# Designing a minibinder against a polymer-forming cytoskeletal protein

The target is a polymer-forming cytoskeletal protein from Gammaproteobacteria, possibly one domain of it. The site consists of β-strands and loops late in the sequence, plus a stretch near the N-terminus.

Target sequence: MRRKVKPKAINIEKYGDRTTLIANGATVNGDLQFEGALQIEGRVIGNVTAAEGLVRIADNGYVEGEIRSPHIIINGKVTGDVHSSEHLELAAQAEVNGNVFYKLIEMVMGAQVNGSLEYSPEPQVASAPAARQEQERMEIAAEADPLL

The starting binder, 93 residues long: SSSDTKLDLELEKDDGRLYIDVIITDKKTGKVVEDPFAFPYEDDEETREQIITQLINALQITIRSKNLSPMSDEEIRAAIEEAFKKFLEEQAQ

Modelled complex:
């Protein structure tokens, strides 16, 4: 039984009129849930979640929080964990300070990950809304009381 | 090699990409980690050298973060170069 999936190239043009831009100089303090494409050239302090679609962090882009999306292109900075269920691209300016969970990763020379690379071929159950995901993250942090 | 870690690589070119599946085995602990990668690929030596350099970096990240027995960059490069040698021989058939 073959489980190996060869992903198609990420094509931002497929999202056309459904592209959201956070321009250079903009700051969002809060969580984003979207469909289609999200291009981040500015700063986002919060979690970024899409059940379907593409997140692209440009070279001036910065995210502090968790990113969850099927398709992710990083060419800027992320402080937090990255969960890509289909295709993750780390471009030359990428700097991820956190753990990366991927099904397929494409890396360009210069990309940095300060954390772990976790091959995760089974997608997460997509039934949890962004609000529940944030609360679960907070509950996990509160339960980080060391039993070790 | 001088390390307790073994790399097994399978390379496949498809649709302008080179897919590299790496199985990392820590012989001391029995841990096995799978690291599949894809790279944009043109069939020239410069592109292959760029992939080798980036793959060494990616595998060192996994080895460090999974607390596997360490490998030197030179050991990793040698395994990748052997895999490329086999890949190129197969394409020449």
């Amino acid at each position: 039984m073959r489980r190996k999936v060869k992903p198609k190239a990420i094509n931002i043009e497929k999202y056309g009129d459904r592209t959201t831009l956070i321009a250079n100089g903009a700051t969002v303090n809060g969580d984003l849930q979207f469909e289609g494409a999200l291009q981040i050239e500015g700063r986002v302090i919060g979690n970024v979640t899409a059940a379907e679609g593409l997140v692209r962090i440009a070279d001036n882009g910065y995210v502090e929080g968790e990113i969850r999306s099927p398709h992710i292109i990083i060419n800027g900075k992320v402080t937090g964990d990255v969960h890509s269920s289909e295709h993750l691209e780390l471009a030359a300016q990428a700097e991820v300070n956190g753990n990366v969970f991927y099904k397929l990763i494409e890396m360009v020379m210069g990309a940095q990950v300060n954390g772990s690379l976790e091959y995760s071929p089974e997608p997460q159950v997509a039934s949890a809304p962004a609000a529940r995901q944030e609360q679960e993250r907070m509950e996990i942090a509160a339960e980080a009381d060391p039993l070790l | 090699s001088s390390s307790d870690t073994k790399l097994d690589l399978e390379l496949e070119k498809d649709d302008g990409r080179l897919y590299i599946d790496v199985i990392i085995t820590d012989k001391k602990t029995g841990k096995v980690v799978e690291d599949p990668f894809a790279f944009p690929y043109e069939d020239d030596e410069e592109t292959r050298e760029q992939i080798i350099t980036q793959l060494i970096n990616a595998l060192q990240i996994t080895i460090r973060s999974k607390n596997l027995s360490p490998m030197s960059d030179e050991e990793i490069r040698a395994a990748i170069e052997e895999a490329f040698k086999k890949f190129l021989e197969e394409q020449a058939q």

All structures and changes in binding here are predictions, not measurements.

At the start, binder strand 3 lies along target Y102 to M107, and binder helix 1 runs from target M107 and M109 to E118. Binder strands 1 and 2 make salt bridges with target K4, K6 and E106. Each variant is built on, and compared with, the working design, meaning the best one so far.

## The strands and their neighbors

The first variant, E12Q/F39Y, ranks worse. Binder E12 in strand 1 gives up the charge that pairs with target K6, while F39 in strand 3, which only grazes target E106 and M107, gains a hydroxyl. The model cannot place this variant reliably, so the lost charge is only a plausible cause.

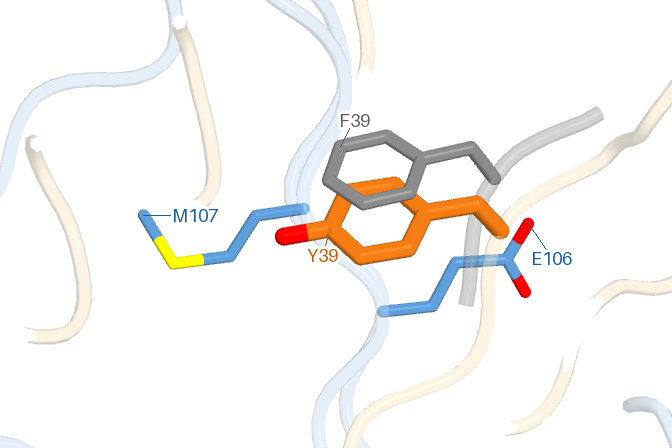
F39Y beside target E106 and M107, with the old side chain gray, the new one orange and target residues blue. Throughout, dashed lines are the polar contacts of just the one model drawn; some don't hold up in repeat predictions, and the text doesn't count them.

D35E/F37P is predicted to bind more weakly. In the working design's strand 3, D35 hydrogen-bonds to target Y102 and F37 rests against target I105 and M107. No dependable pose emerges, but proline removes the aromatic ring and generally suits strands poorly.

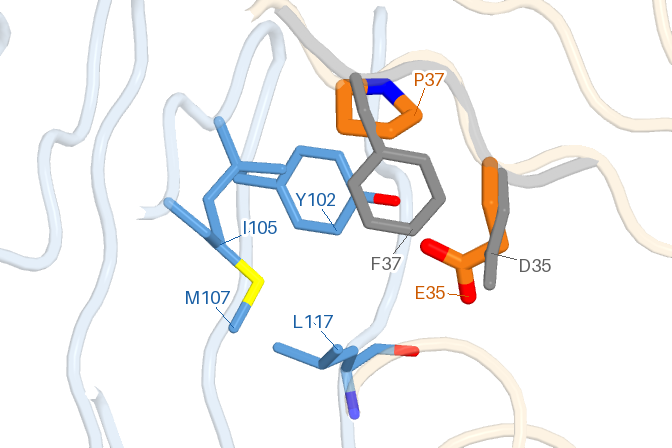
D35E/F37P laid onto the earlier pose, with target Y102, I105, M107 and L117.

With E34F/D35F, the modelled interaction is about unchanged. Binder F34 keeps the glutamate's contact with target Y119 and adds target R2, whereas F35 loses the hydrogen bond to Y102 and only brushes the surface. Binder R17 and P40 gain packing on target E106 and V108. Gains and losses may cancel, and the changes are not kept.

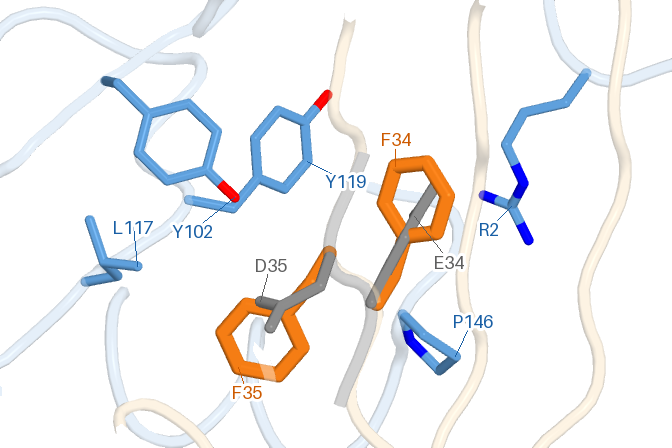
E34F/D35F near target R2, Y102, L117 and Y119, with the old binder laid onto the new pose.

The calculation disfavors R17I/Y19V/Q54L. In strand 2, it removes R17's salt bridge to target E106 and shrinks Y19, which lies against target K6 and L104. In helix 1, it replaces Q54, which touches target M107 to M109 and hydrogen-bonds to the V108 backbone. With the new pose uncertain, the cost cannot be assigned to any one change.

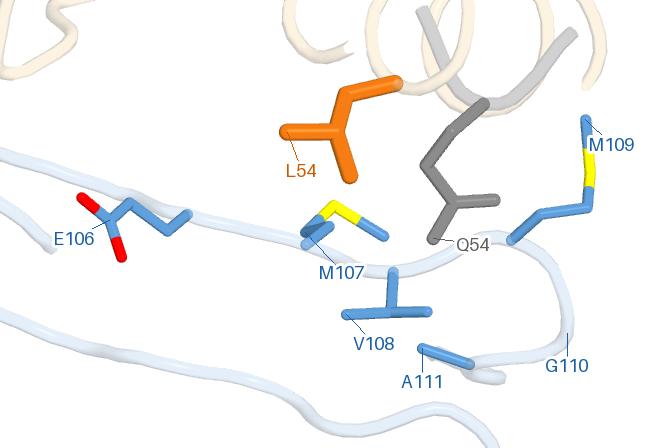
Q54L beside target residues E106 through A111.

## Strand 3 and the helix face

P36Q/I61M/T62I is predicted to bind far more tightly and becomes the working design. In strand 3, P36 sits against target Y102 and Y119; Q36 meets L104 and Y119, and binder D35 now packs against both tyrosines. In the helix, M61 covers target V113 and L117 as isoleucine does, position 62 stays marginal, and binder S65 loses contact with target S116. Replacing proline frees a backbone NH and may help the strand settle, though none of the changes is tested alone.

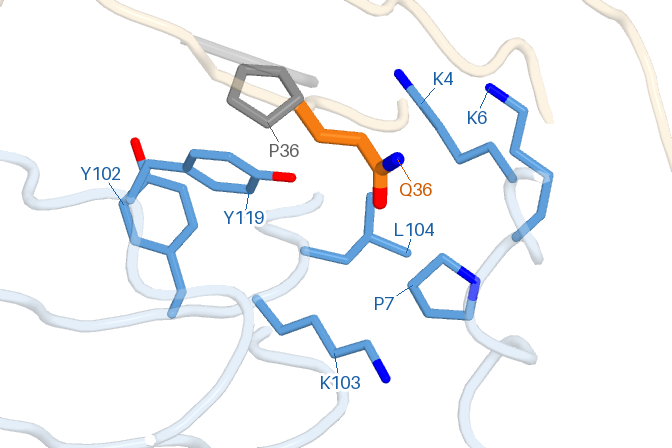
P36Q among target residues including Y102, K103, L104 and Y119.

On that background, E34M/T53W/K66W ranks far worse. It replaces binder E34 against target Y119, T53 against target M109, and K66, which pairs with target E118. There is no trustworthy pose. Since position 34 accepts phenylalanine in an earlier variant, the bulky helix tryptophans and the lost charge are likelier causes.

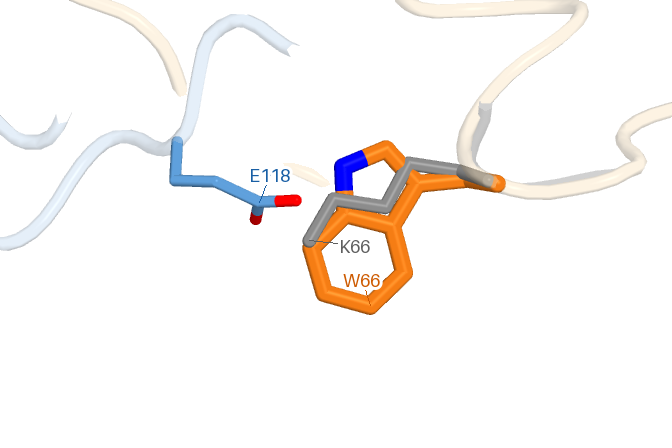
K66W laid onto the earlier pose, next to target E118.

The modelled interaction gets much weaker with D35F/Q54M/M61N. Binder D35 and Q54 give up the groups that hydrogen-bond to target Y102 and V108, and a short polar side chain replaces M61 over target V113 and L117. The pose is unresolved, but asparagine seems a poor match for that hydrophobic patch.

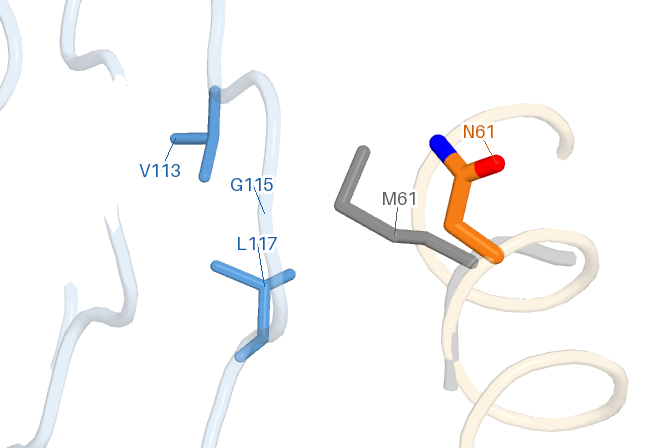
M61N laid onto the earlier pose, with target V113, G115 and L117.

A38P/F39N/P40R is much less likely to bind, by the model. Binder A38 pairs backbone to backbone with target I105 and M107, while F39 lies against target M107 and P40 against E106 and V108. Proline has no NH to donate, so disrupted strand pairing may be why the variant finds no convincing position.

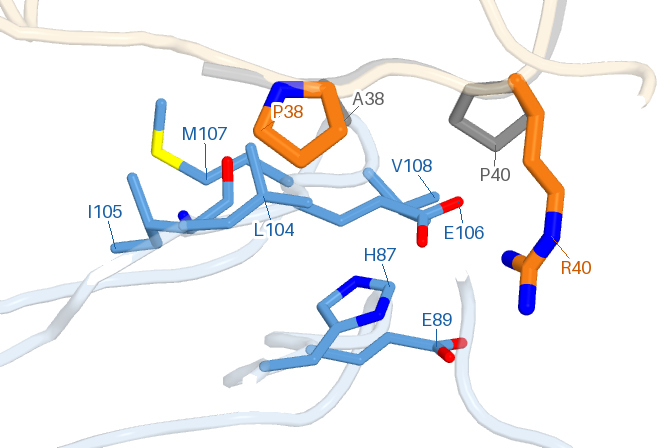
A38P and P40R laid onto the earlier pose, along target L104 through V108.

F39I/Q54M is disfavored by the calculation. Binder I39 hardly reaches target M107, which the phenylalanine packs against. M54 touches target M107 and M109 but lacks glutamine's hydrogen bond to V108. Binder Y19 and A38 also lose contact with target L104, and the looser packing may outweigh a new hydrogen bond from Q36 to target Y119.

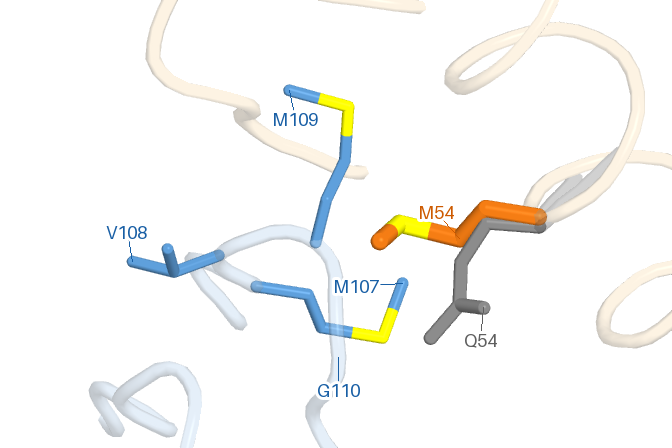
Q54M near target M107 through G110, with the old binder laid onto the new pose.

## Salt bridges and aromatic contacts

E12Q/R17Y is predicted to bind far more weakly. Binder E12, by now only skimming target K6, becomes a glutamine against target K4. Y17 still packs against target E106 but trades the salt bridge for a hydrogen bond, and binder Q54 loses its bond to the V108 backbone. This suggests that E106 prefers a positive partner, which also fits the variant containing R17I.

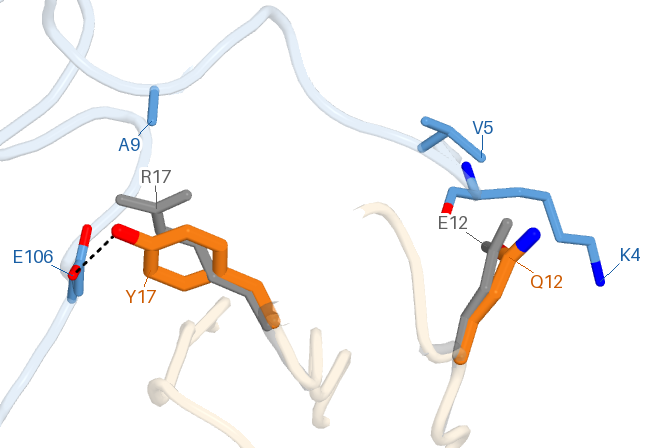
E12Q/R17Y with target K4, V5, A9 and E106, the old binder laid onto the new pose.

F37W/K66M ranks far worse. Binder F37 fits against target I105 and M107, where tryptophan may be too large, and methionine cannot reproduce K66's salt bridge to target E118. No reliable structure is available to distinguish these explanations.

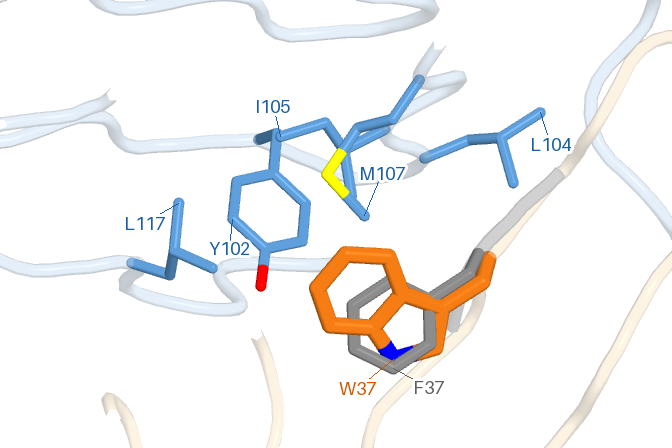
F37W laid onto the earlier pose, with target Y102, L104, I105, M107 and L117.

The calculation strongly disfavors Y19W/Q36K/Q54S. Binder Y19 and Q36 both touch target L104, Q36 also meets Y119, and Q54 reaches the target's V108 backbone. The new arrangement is uncertain. Tryptophan may crowd the site, lysine may be repelled by nearby target lysines, and serine may fall short.

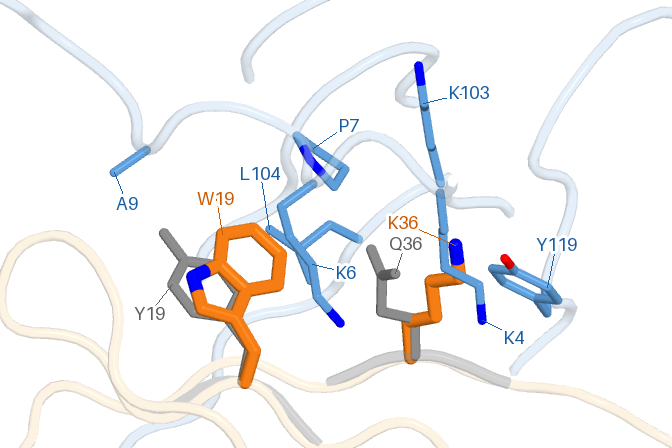
Y19W and Q36K laid onto the earlier pose, near target K4, K6, K103, L104 and Y119.

## The end of strand 3 and the helix

F39R/Q54Y makes the modelled interaction much weaker. Binder F39 and Q54 both lie against target M107. Putting a charge and a bulky ring beside that methionine plausibly spoils the fit, although the model offers no firm pose.

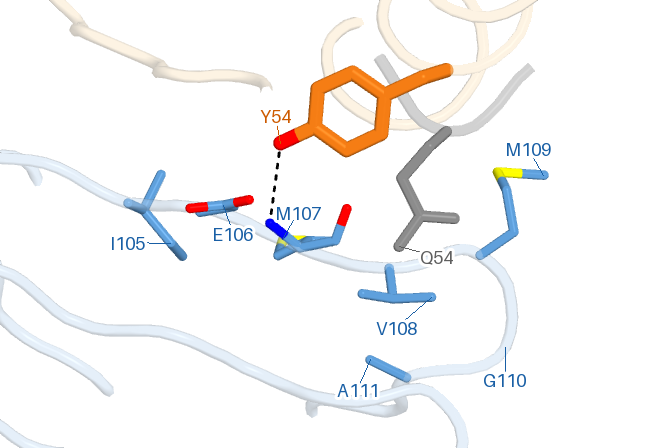
Q54Y beside target I105 through A111.

By the model, P40L/K66N is far less likely to bind. Binder P40 nestles against target E106 and V108, whereas L40 just grazes E106. N66 gives up the salt bridge to target E118 and finds no consistent replacement. Either loss could account for the drop.

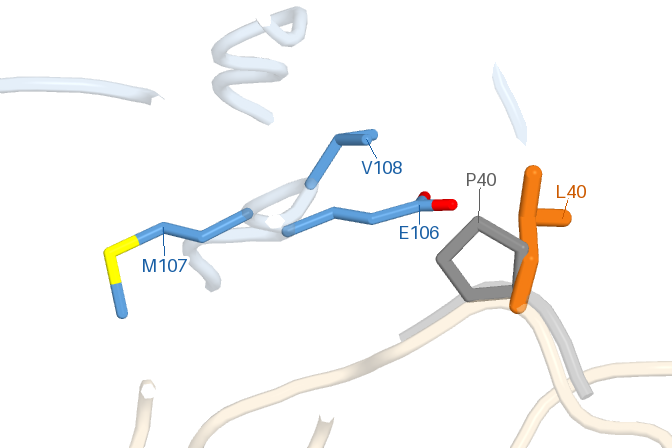
P40L with target E106, M107 and V108.

Q50E/Q54L is favored by the calculation and is carried forward. In the helix, E50 keeps glutamine's contact with target M109. L54 exchanges the M107 contact and the V108 hydrogen bond for packing against V108 and M109, a reasonable setting for leucine. Binder Q36 leaves target L104 and gains a backbone hydrogen bond with I105. Neither change is isolated, but the result hints that the strand 2 changes are what hurt R17I/Y19V/Q54L.

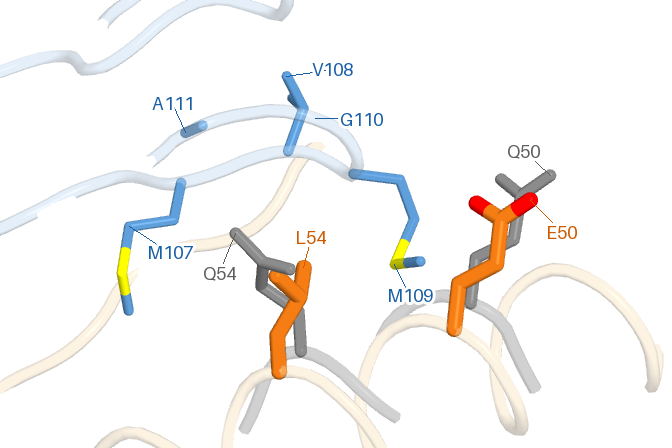
Q50E/Q54L beside target M107 through A111.

## The whole interface

The best design carries P36Q/Q50E/Q54L/I61M/T62I. It ranks far better than the start, and its interface is confidently predicted.

Its sequence: SSSDTKLDLELEKDDGRLYIDVIITDKKTGKVVEDQFAFPYEDDEETREEIITLLINALQMIIRSKNLSPMSDEEIRAAIEEAFKKFLEEQAQ

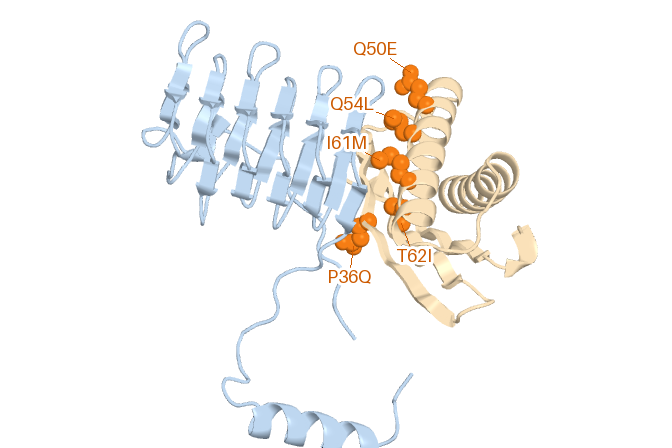
The final complex, with the target pale blue, the binder pale orange and side chains that differ from the start as orange spheres.

The predictions favor a binder strand whose backbone, at positions 36 and 38, pairs with target I105 and M107. Around it they favor well-fitted nonpolar contacts: binder F37 and F39 on target M107, Y19 on L104, P40 on V108, L54 on V108 and M109, and M61 on V113 and L117. Binder E34, D35 and Q36 cover the patch formed by target Y102 and Y119. Complementary charges complete the interface, notably binder R17 with target E106 and K66 with E118, alongside binder E12 and D21 with target K6 and K4.

Every variant combines changes, so single-position rules remain inferences. Still, the predictions argue against proline at binder positions 37 or 38, replacing F37 or F39, a small polar residue at 61, and removing the positive charge at 17 or 66.